Sequence changes in a minibinder against bacterial PolC-type DNA polymerase III

Target (PolC-type DNA polymerase III, possibly a single domain): MNDTFVAIDFETADRYRDSACALAMVRVESGRIVHTEHRLIKPPRKSFEFTYIHNITWDMVASEPDFQELWPSMKNMLSGAGFIAAHNASFDRSVLNACCGKSDIKPPSIPFECTVALARKRWKLYPTKLPDVCRYLDIPLNHHEALSDAIACAKIVIAASGNVV

Starting binder: NEELRRERRRLLRELRRILRRYMRQLERGEDEDEAYRDFVRSLRRIPQLDDDDIRYFIIMVNPEDADAEEAFDEDKDDFKDYLGFPR

Co-folded model of the target and the binder:
């Protein structure tokens, strides 16, 4: 059984799926976090619509690399992983696919696993937003910071496997 | 149970109505920025939705896609699960 996975979280700048402005990745091997990456990304447009959610502004990202420049190094985090985990995985999958498509990059072929679905199956939690699951599991959370959110996702998967988080 | 399912269905119908209105405005060639602001304003009037829900809806139900209304219909079970359907 492949017990390696990577939890991810994107933050987006505007209404379009290719507007990633932050990405965090948390690699887990054998129930343990072994590596993290957290990068700001220069999105394709200056307009920011969701700063009130994640506190990222154009000024913070204007000098950062874009997705095409960043992704080749960040994708190394996925080497040998069995799946990618995200809270509401369809959201992060759609963002990743759009960013890859805009950059003419083939997206990774490894499957996504949704921590919302996992939490509902394992603990029958309702509601199931990231803060709700973290409160139930006693996971610290600075919500809407990509690294904190991704670490929380990793810990949810670890806890669902019967391991101590 | 049955009350939660009814509330969920009413919410999904309201969301579909708001989306359809926005898409028709775009199809008629109305001002895109003004139509978008009205779209967001309509979503903000829904008391069951917080800022995360509104962002998720805006990004995942892409109004620029000609098939957005169909995509919403196909994904509405997933969207119900996303919302965690508040009481």
């Amino acid at each position: 059984m492949n017990d390696t996975f990577v939890a991810i979280d994107f933050e987006t700048a505007d209404r379009y799926r290719d507007s990633a402005c932050a990405l965090a990745m948390v690699r887990v091997e054998s129930g343990r976090i072994v590596h993290t990456e957290h990068r700001l990304i220069k999105p394709p447009r200056k307009s920011f619509e969701f700063t009130y959610i994640h506190n990222i502004t154009w000024d913070m990202v204007a000098s950062e690399p874009d997705f095409q420049e960043l992704w080749p190094s960040m994708k190394n985090m996925l080497s040998g992983a069995g799946f990618i985990a995200a809270h509401n995985a369809s959201f992060d999958r759609s963002v990743l696919n759009a960013c890859c498509g805009k950059s003419d990059i083939k997206p990774p072929s490894i499957p996504f696993e949704c921590t919302v679905a996992l939490a509902r199956k394992r603990w029958k939690l309702y509601p199931t937003k990231l803060p709700d699951v973290c409160r139930y599991l006693d996971i610290p959370l600075n919500h809407h910071e990509a690294l904190s959110d991704a670490i929380a996702c990793a810990k949810i998967v670890i806890a669902a496997s019967g391991n101590v988080v | 149970n049955e009350e939660l399912r009814r509330e969920r269905r009413r919410l999904l119908r309201e969301l579909r109505r708001i989306l359809r209105r926005y898409m028709r405005q775009l199809e008629r060639g109305e001002d895109e920025d003004e139509a978008y602001r009205d779209f967001v304003r309509s979503l903000r009037r829904i008391p069951q939705l917080d800022d995360d829900d509104i962002r998720y809806f805006i990004i995942m139900v892409n109004p620029e896609d000609a098939d957005a209304e169909e995509a919403f219909d196909e994904d509405k079970d997933d969207f119900k699960d996303y919302l965690g359907f508040p009481r």

All structures and mutational effects described here were predicted computationally, and none was measured.

1. I59V+N62H outperformed the starting binder in silico. In helix 3, the smaller Val59 kept the contacts of Ile59 with target Arg17, Phe50 and Phe91, but not those with Thr12 and Arg15. In the following loop, Asn62 had only grazed target Arg17, whereas His62 lay against target Arg15 and Tyr16, plausibly because a ring offers more packing surface. Binder Asp33 also gained a salt bridge to target Arg15. The variant became the template.

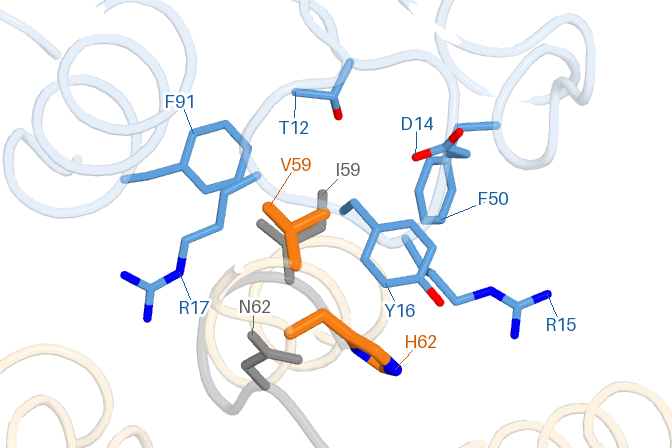
I59V+N62H near target Arg15, Tyr16, Arg17 and Phe91, with old side chains in gray, new ones in orange and target residues in blue. Only one of the repeated predictions is pictured each time, with dashes for its possible hydrogen bonds; only those that persist from model to model count as bonds in the text.

2. R55Y+D75R was predicted to be advantageous. Tyr55 gave up the arginine's salt bridge to target Glu11, but hydrogen-bonded to the side chain and backbone of target Thr12 and added Phe91 to its packing with Phe50 and Ile53. A hydroxyl-tipped ring appeared to suit this partly polar, partly hydrophobic site. In helix 4, D75R exchanged a salt bridge with target Arg17 for a hydrogen bond to target Ser94. Both mutations were carried forward.

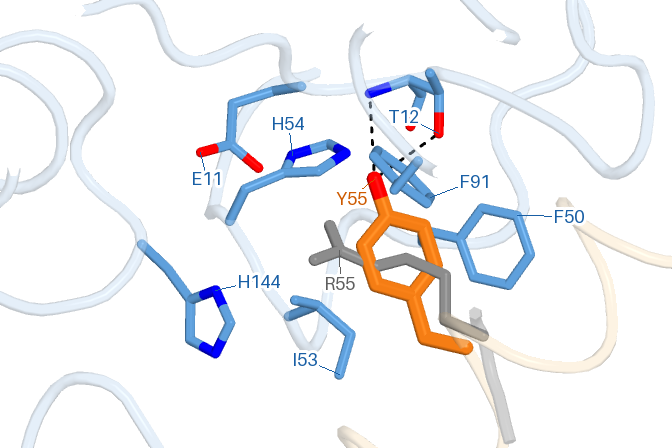
R55Y with target Glu11, Thr12, Phe50, Ile53 and Phe91.

3. D53Y+V59I+D81G underperformed the template by a wide margin and was discarded. Binder Asp53 and Asp81 had formed salt bridges with target Lys129 and Arg120, respectively, which neither replacement could reproduce. The restored Ile59 contacted only target Phe91. Binder Asp78 picked up a bridge to target Arg120, evidently without making up for these losses.

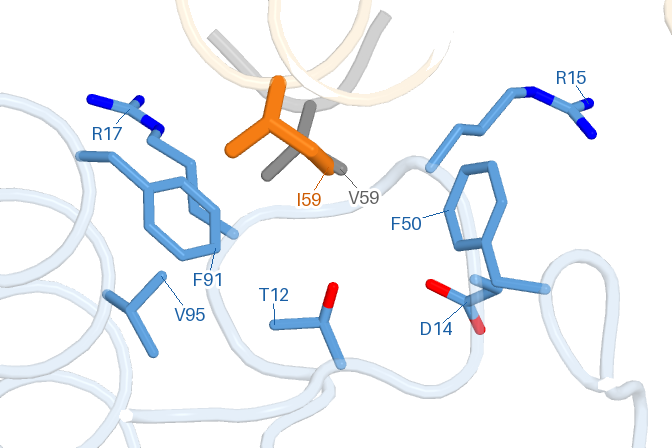
V59I among target Arg17, Phe50 and Phe91.

4. Y55E+V59Q was predicted to be harmful and was not kept. Glu55 lost the tyrosine's hydrogen bonds to target Thr12 and placed a negative charge near target Glu11. Gln59 hydrogen-bonded to target Asn88 but left Arg17 and Phe50. The binder shifted on the target, suggesting that polar side chains were poor substitutes beside these phenylalanines.

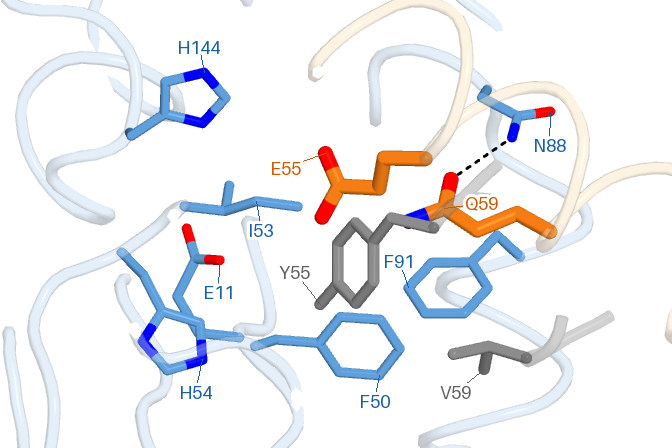
Y55E+V59Q with target Glu11, Phe50, Asn88 and Phe91.

5. D51W+H62D was predicted to be severely damaging, and the template was retained. Binder Asp51 had rested against target Tyr52, and binder His62 had engaged target Arg15, Tyr16 and Arg17. The variant could not be placed reliably on the target, so the result could not be traced to particular contacts.

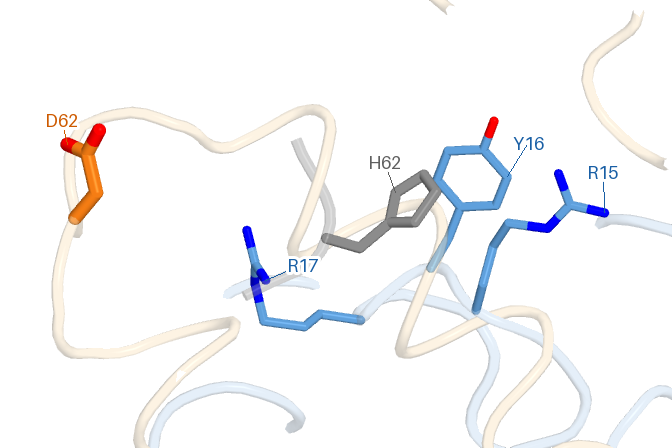
H62D beside target Arg15, Tyr16 and Arg17, with the variant superimposed on the template's pose.

6. Y56N+M60W underperformed in silico and was dropped. In helix 3, Tyr56 and Met60 had both contacted target Ser90 and Phe91. The shorter Asn56 merely brushed target Lys129, while the bulky Trp60 met target Asn88 instead. The binder moved, and its Tyr55 lost the hydrogen bonds to target Thr12, perhaps because the new pair fitted the surface around Phe91 poorly.

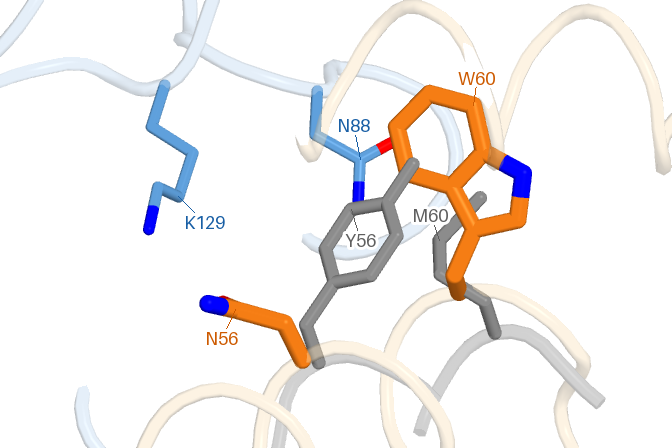
Y56N+M60W with target Asn88 and Lys129, with the template superimposed on the variant's pose.

7. Y56I+E64Q+K80L was predicted to be helpful. Ile56 kept hydrophobic contact with target Phe91 while giving up Asn88 and Ser90. In the loop, Gln64 lost the glutamate's salt bridge to target Arg17 but kept the hydrogen bond to its backbone and added one to target Asp18, which a neutral amide can approach without repulsion. Neighbouring binder Asp65 took over the salt bridge. Leu80 hardly reached the target. The individual contributions were unresolved, and all three mutations entered the template.

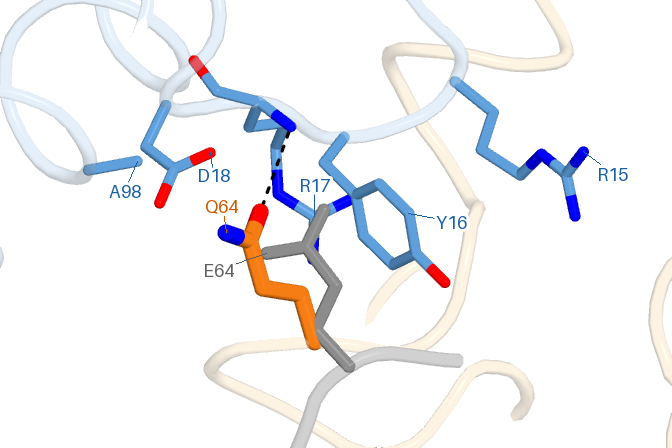
E64Q beside target Tyr16, Arg17 and Asp18.

8. D33P+V59A+Q64D was predicted to be strongly harmful and was rejected. Pro33, in helix 2, removed the salt bridge to target Arg15, although binder Glu32 and Asp64 formed new ones. Asp64 lost the glutamine's hydrogen bonds to target Arg17 and Asp18. Ala59 retained only target Phe91 and was probably too small to fill the valine's site.

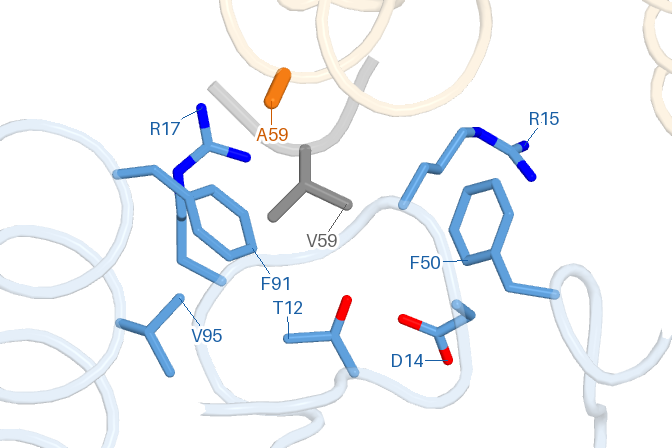
V59A among target Thr12, Arg17, Phe50 and Phe91.

9. V59W+H62Q fell far below the template in silico and was set aside. Trp59 reached target Tyr16 and Val95 but lost Phe50, and both it and binder Met60 lacked the earlier backbone hydrogen bonds to target Arg17. Gln62 bonded to target Arg17 but left Arg15 and Tyr16. The large indole may have kept helix 3 from seating closely.

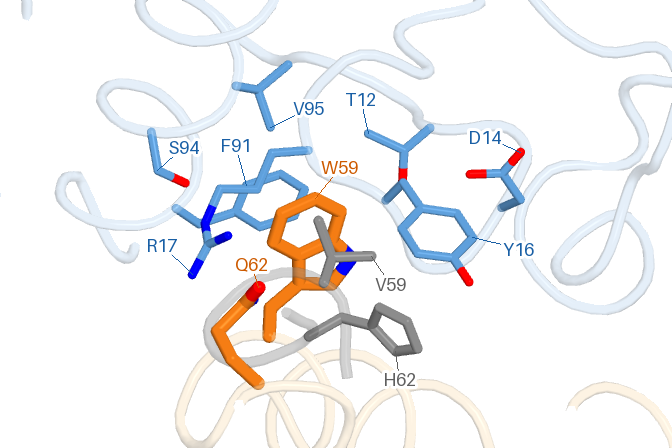
V59W+H62Q with target Tyr16, Arg17, Phe91 and Val95.

10. R75Q+L83W, both in helix 4, was predicted to be damaging and was not adopted. Gln75 removed a positive charge near target Arg17 but largely lost contact with target Ser94. Position 83 had little target contact before or after, and binder Phe85 lost its backbone hydrogen bond to target Arg120. These small changes did not clearly explain the result.

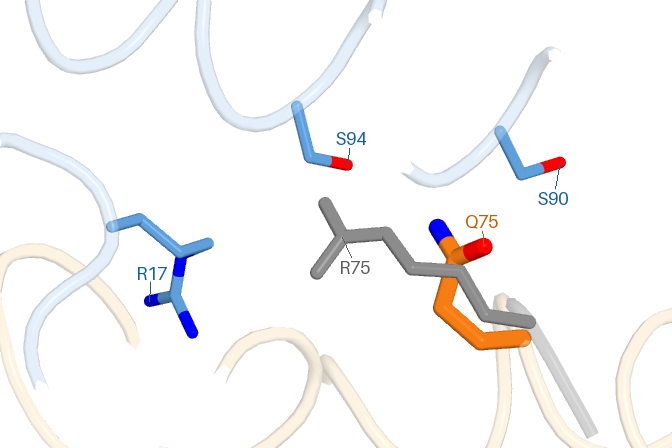
R75Q near target Arg17, Ser90 and Ser94.

11. I56Y+V61D underperformed, leaving the template unchanged. Tyr56 contacted target Phe91 as Ile56 had, and position 61 stayed at the fringe of target Arg17. The cost may have been indirect, since hydrogen bonds from binder Tyr55, His62 and Gln64 to target Glu11, Arg17 and Asp18, respectively, disappeared.

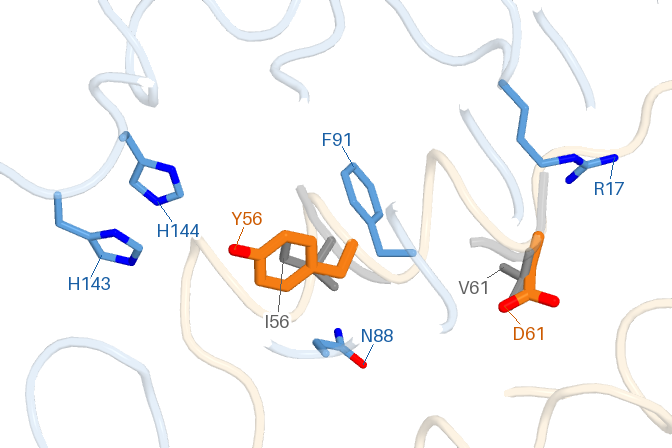
I56Y+V61D near target Arg17 and Phe91.

12. D50A+D51Y+R75T was predicted to be highly damaging and was discarded. Ala50, just before helix 3, could not maintain the aspartate's salt bridge to target Lys129, and Tyr51 found no partner beyond target Tyr52. Thr75 lost target Ser94, and the bridge from binder Asp65 to target Arg17 also vanished. Lost charge pairing was one plausible cause.

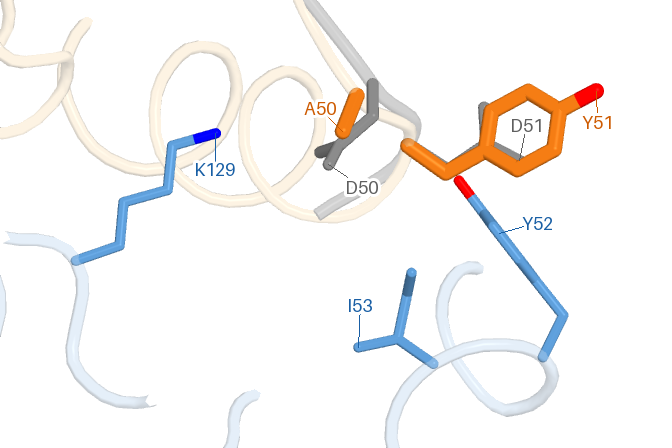
D50A+D51Y with target Tyr52, Ile53 and Lys129.

13. I58S+D78N+F85Y was predicted to be harmful and was not carried forward. In helix 3, Ser58 was apparently too small to preserve the isoleucine's packing against target Arg15 and Phe50. Asn78 still touched target Ser90 but no longer hydrogen-bonded to it. Binder Tyr85 and Asp81 lost, respectively, a backbone hydrogen bond and a salt bridge to target Arg120.

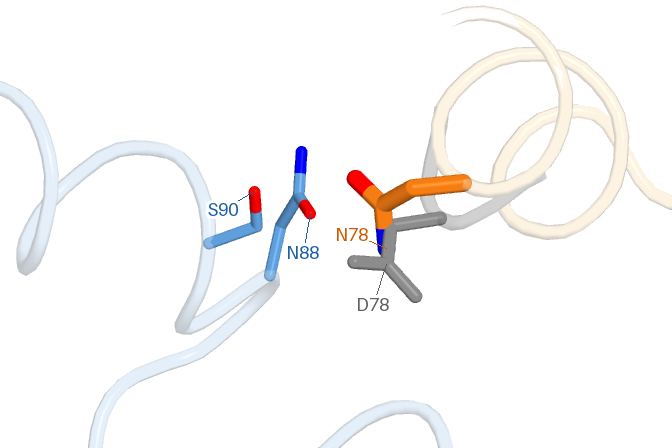
D78N beside target Asn88 and Ser90.

14. I58W+M60T underperformed heavily in silico and was dropped. Trp58 hydrogen-bonded to the backbone of target Arg15 but lost Phe50. Thr60 made no lasting contact, whereas methionine had reached target Arg17, Ser90 and Phe91. Together with variant 6, this suggested that position 60 benefited from a long, flexible hydrophobic side chain.

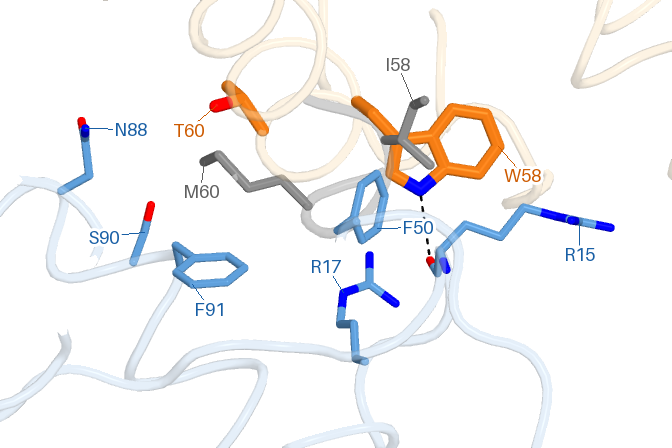
I58W+M60T with target Arg15, Arg17, Phe50, Ser90 and Phe91.

15. For Y36E+R44Q+Y55I, the predicted effect was very damaging, and the template stood. Ile55 still met target Phe50 and Ile53 but, lacking a hydroxyl, could not hydrogen-bond to Glu11 or Thr12. Hydrophobicity alone therefore seemed insufficient there. In helix 2, Glu36 formed a salt bridge with target Arg15 but sat near the like-charged target Glu49, against which the tyrosine had packed. Position 44 remained peripheral.

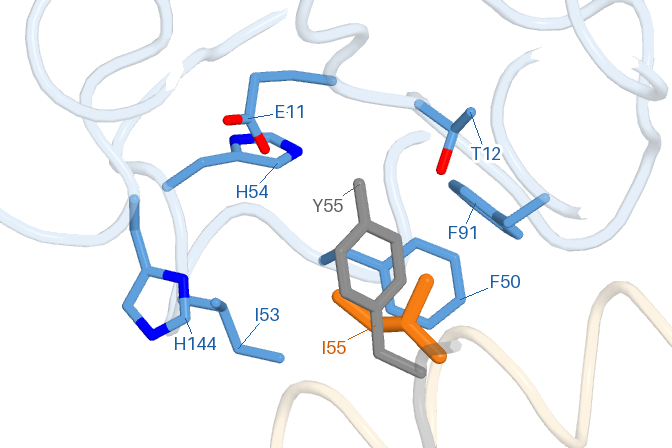
Y55I with target Glu11, Thr12, Phe50 and Ile53.

16. D52Q+V59K+Q64R was predicted to be very harmful and was rejected. Gln52 lost the aspartate's hydrogen bond to target His144. Lys59 bonded to target Thr12 and the Asp14 backbone, but lost Phe50 and brought a charge beside Phe91. Arg64 gave up the hydrogen bonds to target Arg17 and Asp18 and approached target Arg45 and Lys102, where repulsion was likely.

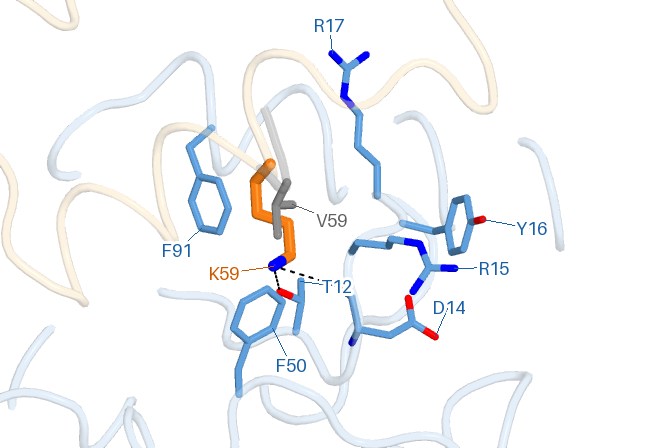
V59K among target Thr12, Asp14, Phe50 and Phe91.

17. H62E+Q64F greatly underperformed the template and was not kept. Glu62 formed a salt bridge with target Arg17, but lost Arg15, and the bridge from binder Asp65 disappeared. Phe64 had no stable target contact. Its nonpolar ring could not replace the glutamine's hydrogen bonds to target Arg17 and Asp18, which probably contributed.

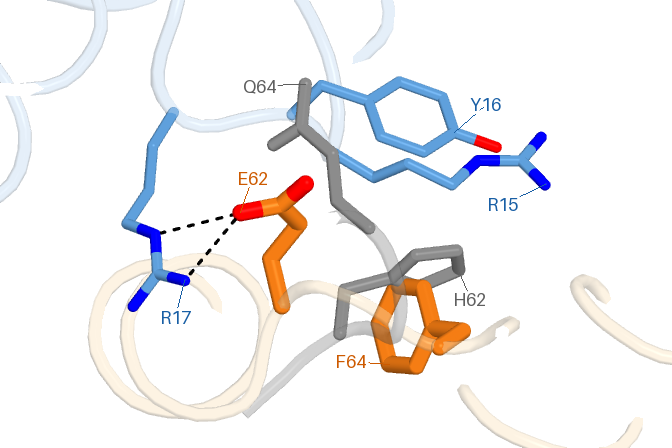
H62E+Q64F near target Arg15, Tyr16 and Arg17, with the template superimposed on the variant's pose.

18. D52W+V59L+F85Y was predicted to be strongly damaging and was discarded. Trp52 spread over target Ile53, His143 and His144 but lost the hydrogen bond to His144. Leu59 kept most of the valine's contacts, exchanging target Thr12 for Arg15, while Tyr85 again lost the bond to target Arg120. Binder Tyr55 and Gln64 also lost hydrogen bonds, so the added bulk may have disturbed the fit more widely.

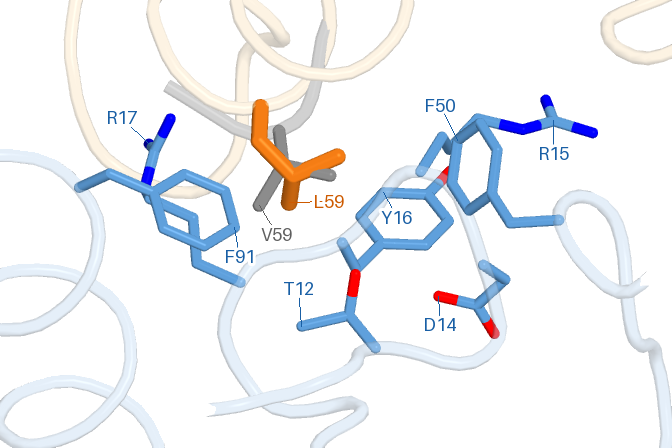
V59L among target Thr12, Arg15, Arg17, Phe50 and Phe91.

The best design was variant 7, carrying R55Y+Y56I+I59V+N62H+E64Q+D75R+K80L. It far outperformed the starting binder in silico, and its interface was predicted with confidence.

Final binder: NEELRRERRRLLRELRRILRRYMRQLERGEDEDEAYRDFVRSLRRIPQLDDDDIYIFIVMVHPQDADAEEAFDERKDDFLDYLGFPR

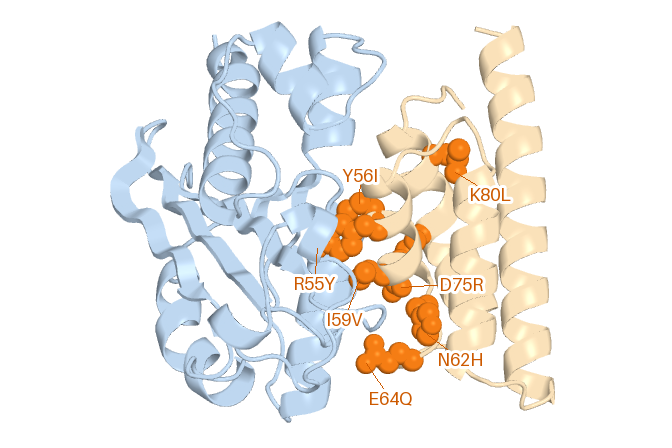
The final complex, with the target in pale blue, the binder in pale orange and side chains that differ from the start as orange spheres.

Because every variant combined mutations, the preferences at single positions remained inferences. The predictions favored a hydrophobic face on binder helix 3, made of Ile56, Ile58, Val59 and Met60, against target Phe50 and Phe91. Compact valine was favored at 59, where every later substitution, whether larger, smaller or polar, occurred in a variant that underperformed. At 55 they favored tyrosine, which could both pack and hydrogen-bond to target Glu11 and Thr12.

Along the target loop from Arg15 to Asp18, the predictions favored a histidine ring at binder position 62, a neutral amide at 64 and backbone hydrogen bonds to target Arg17. Around this core they favored binder aspartates: 33 for target Arg15, 65 for Arg17, 50 and 53 for Lys129, 81 for Arg120, 52 for His144 and 78 for Ser90. They disfavored removing these acidic partners, placing tryptophan at binder positions 58 to 60, and introducing like charges near target Glu11, Glu49, Arg45 or Lys102.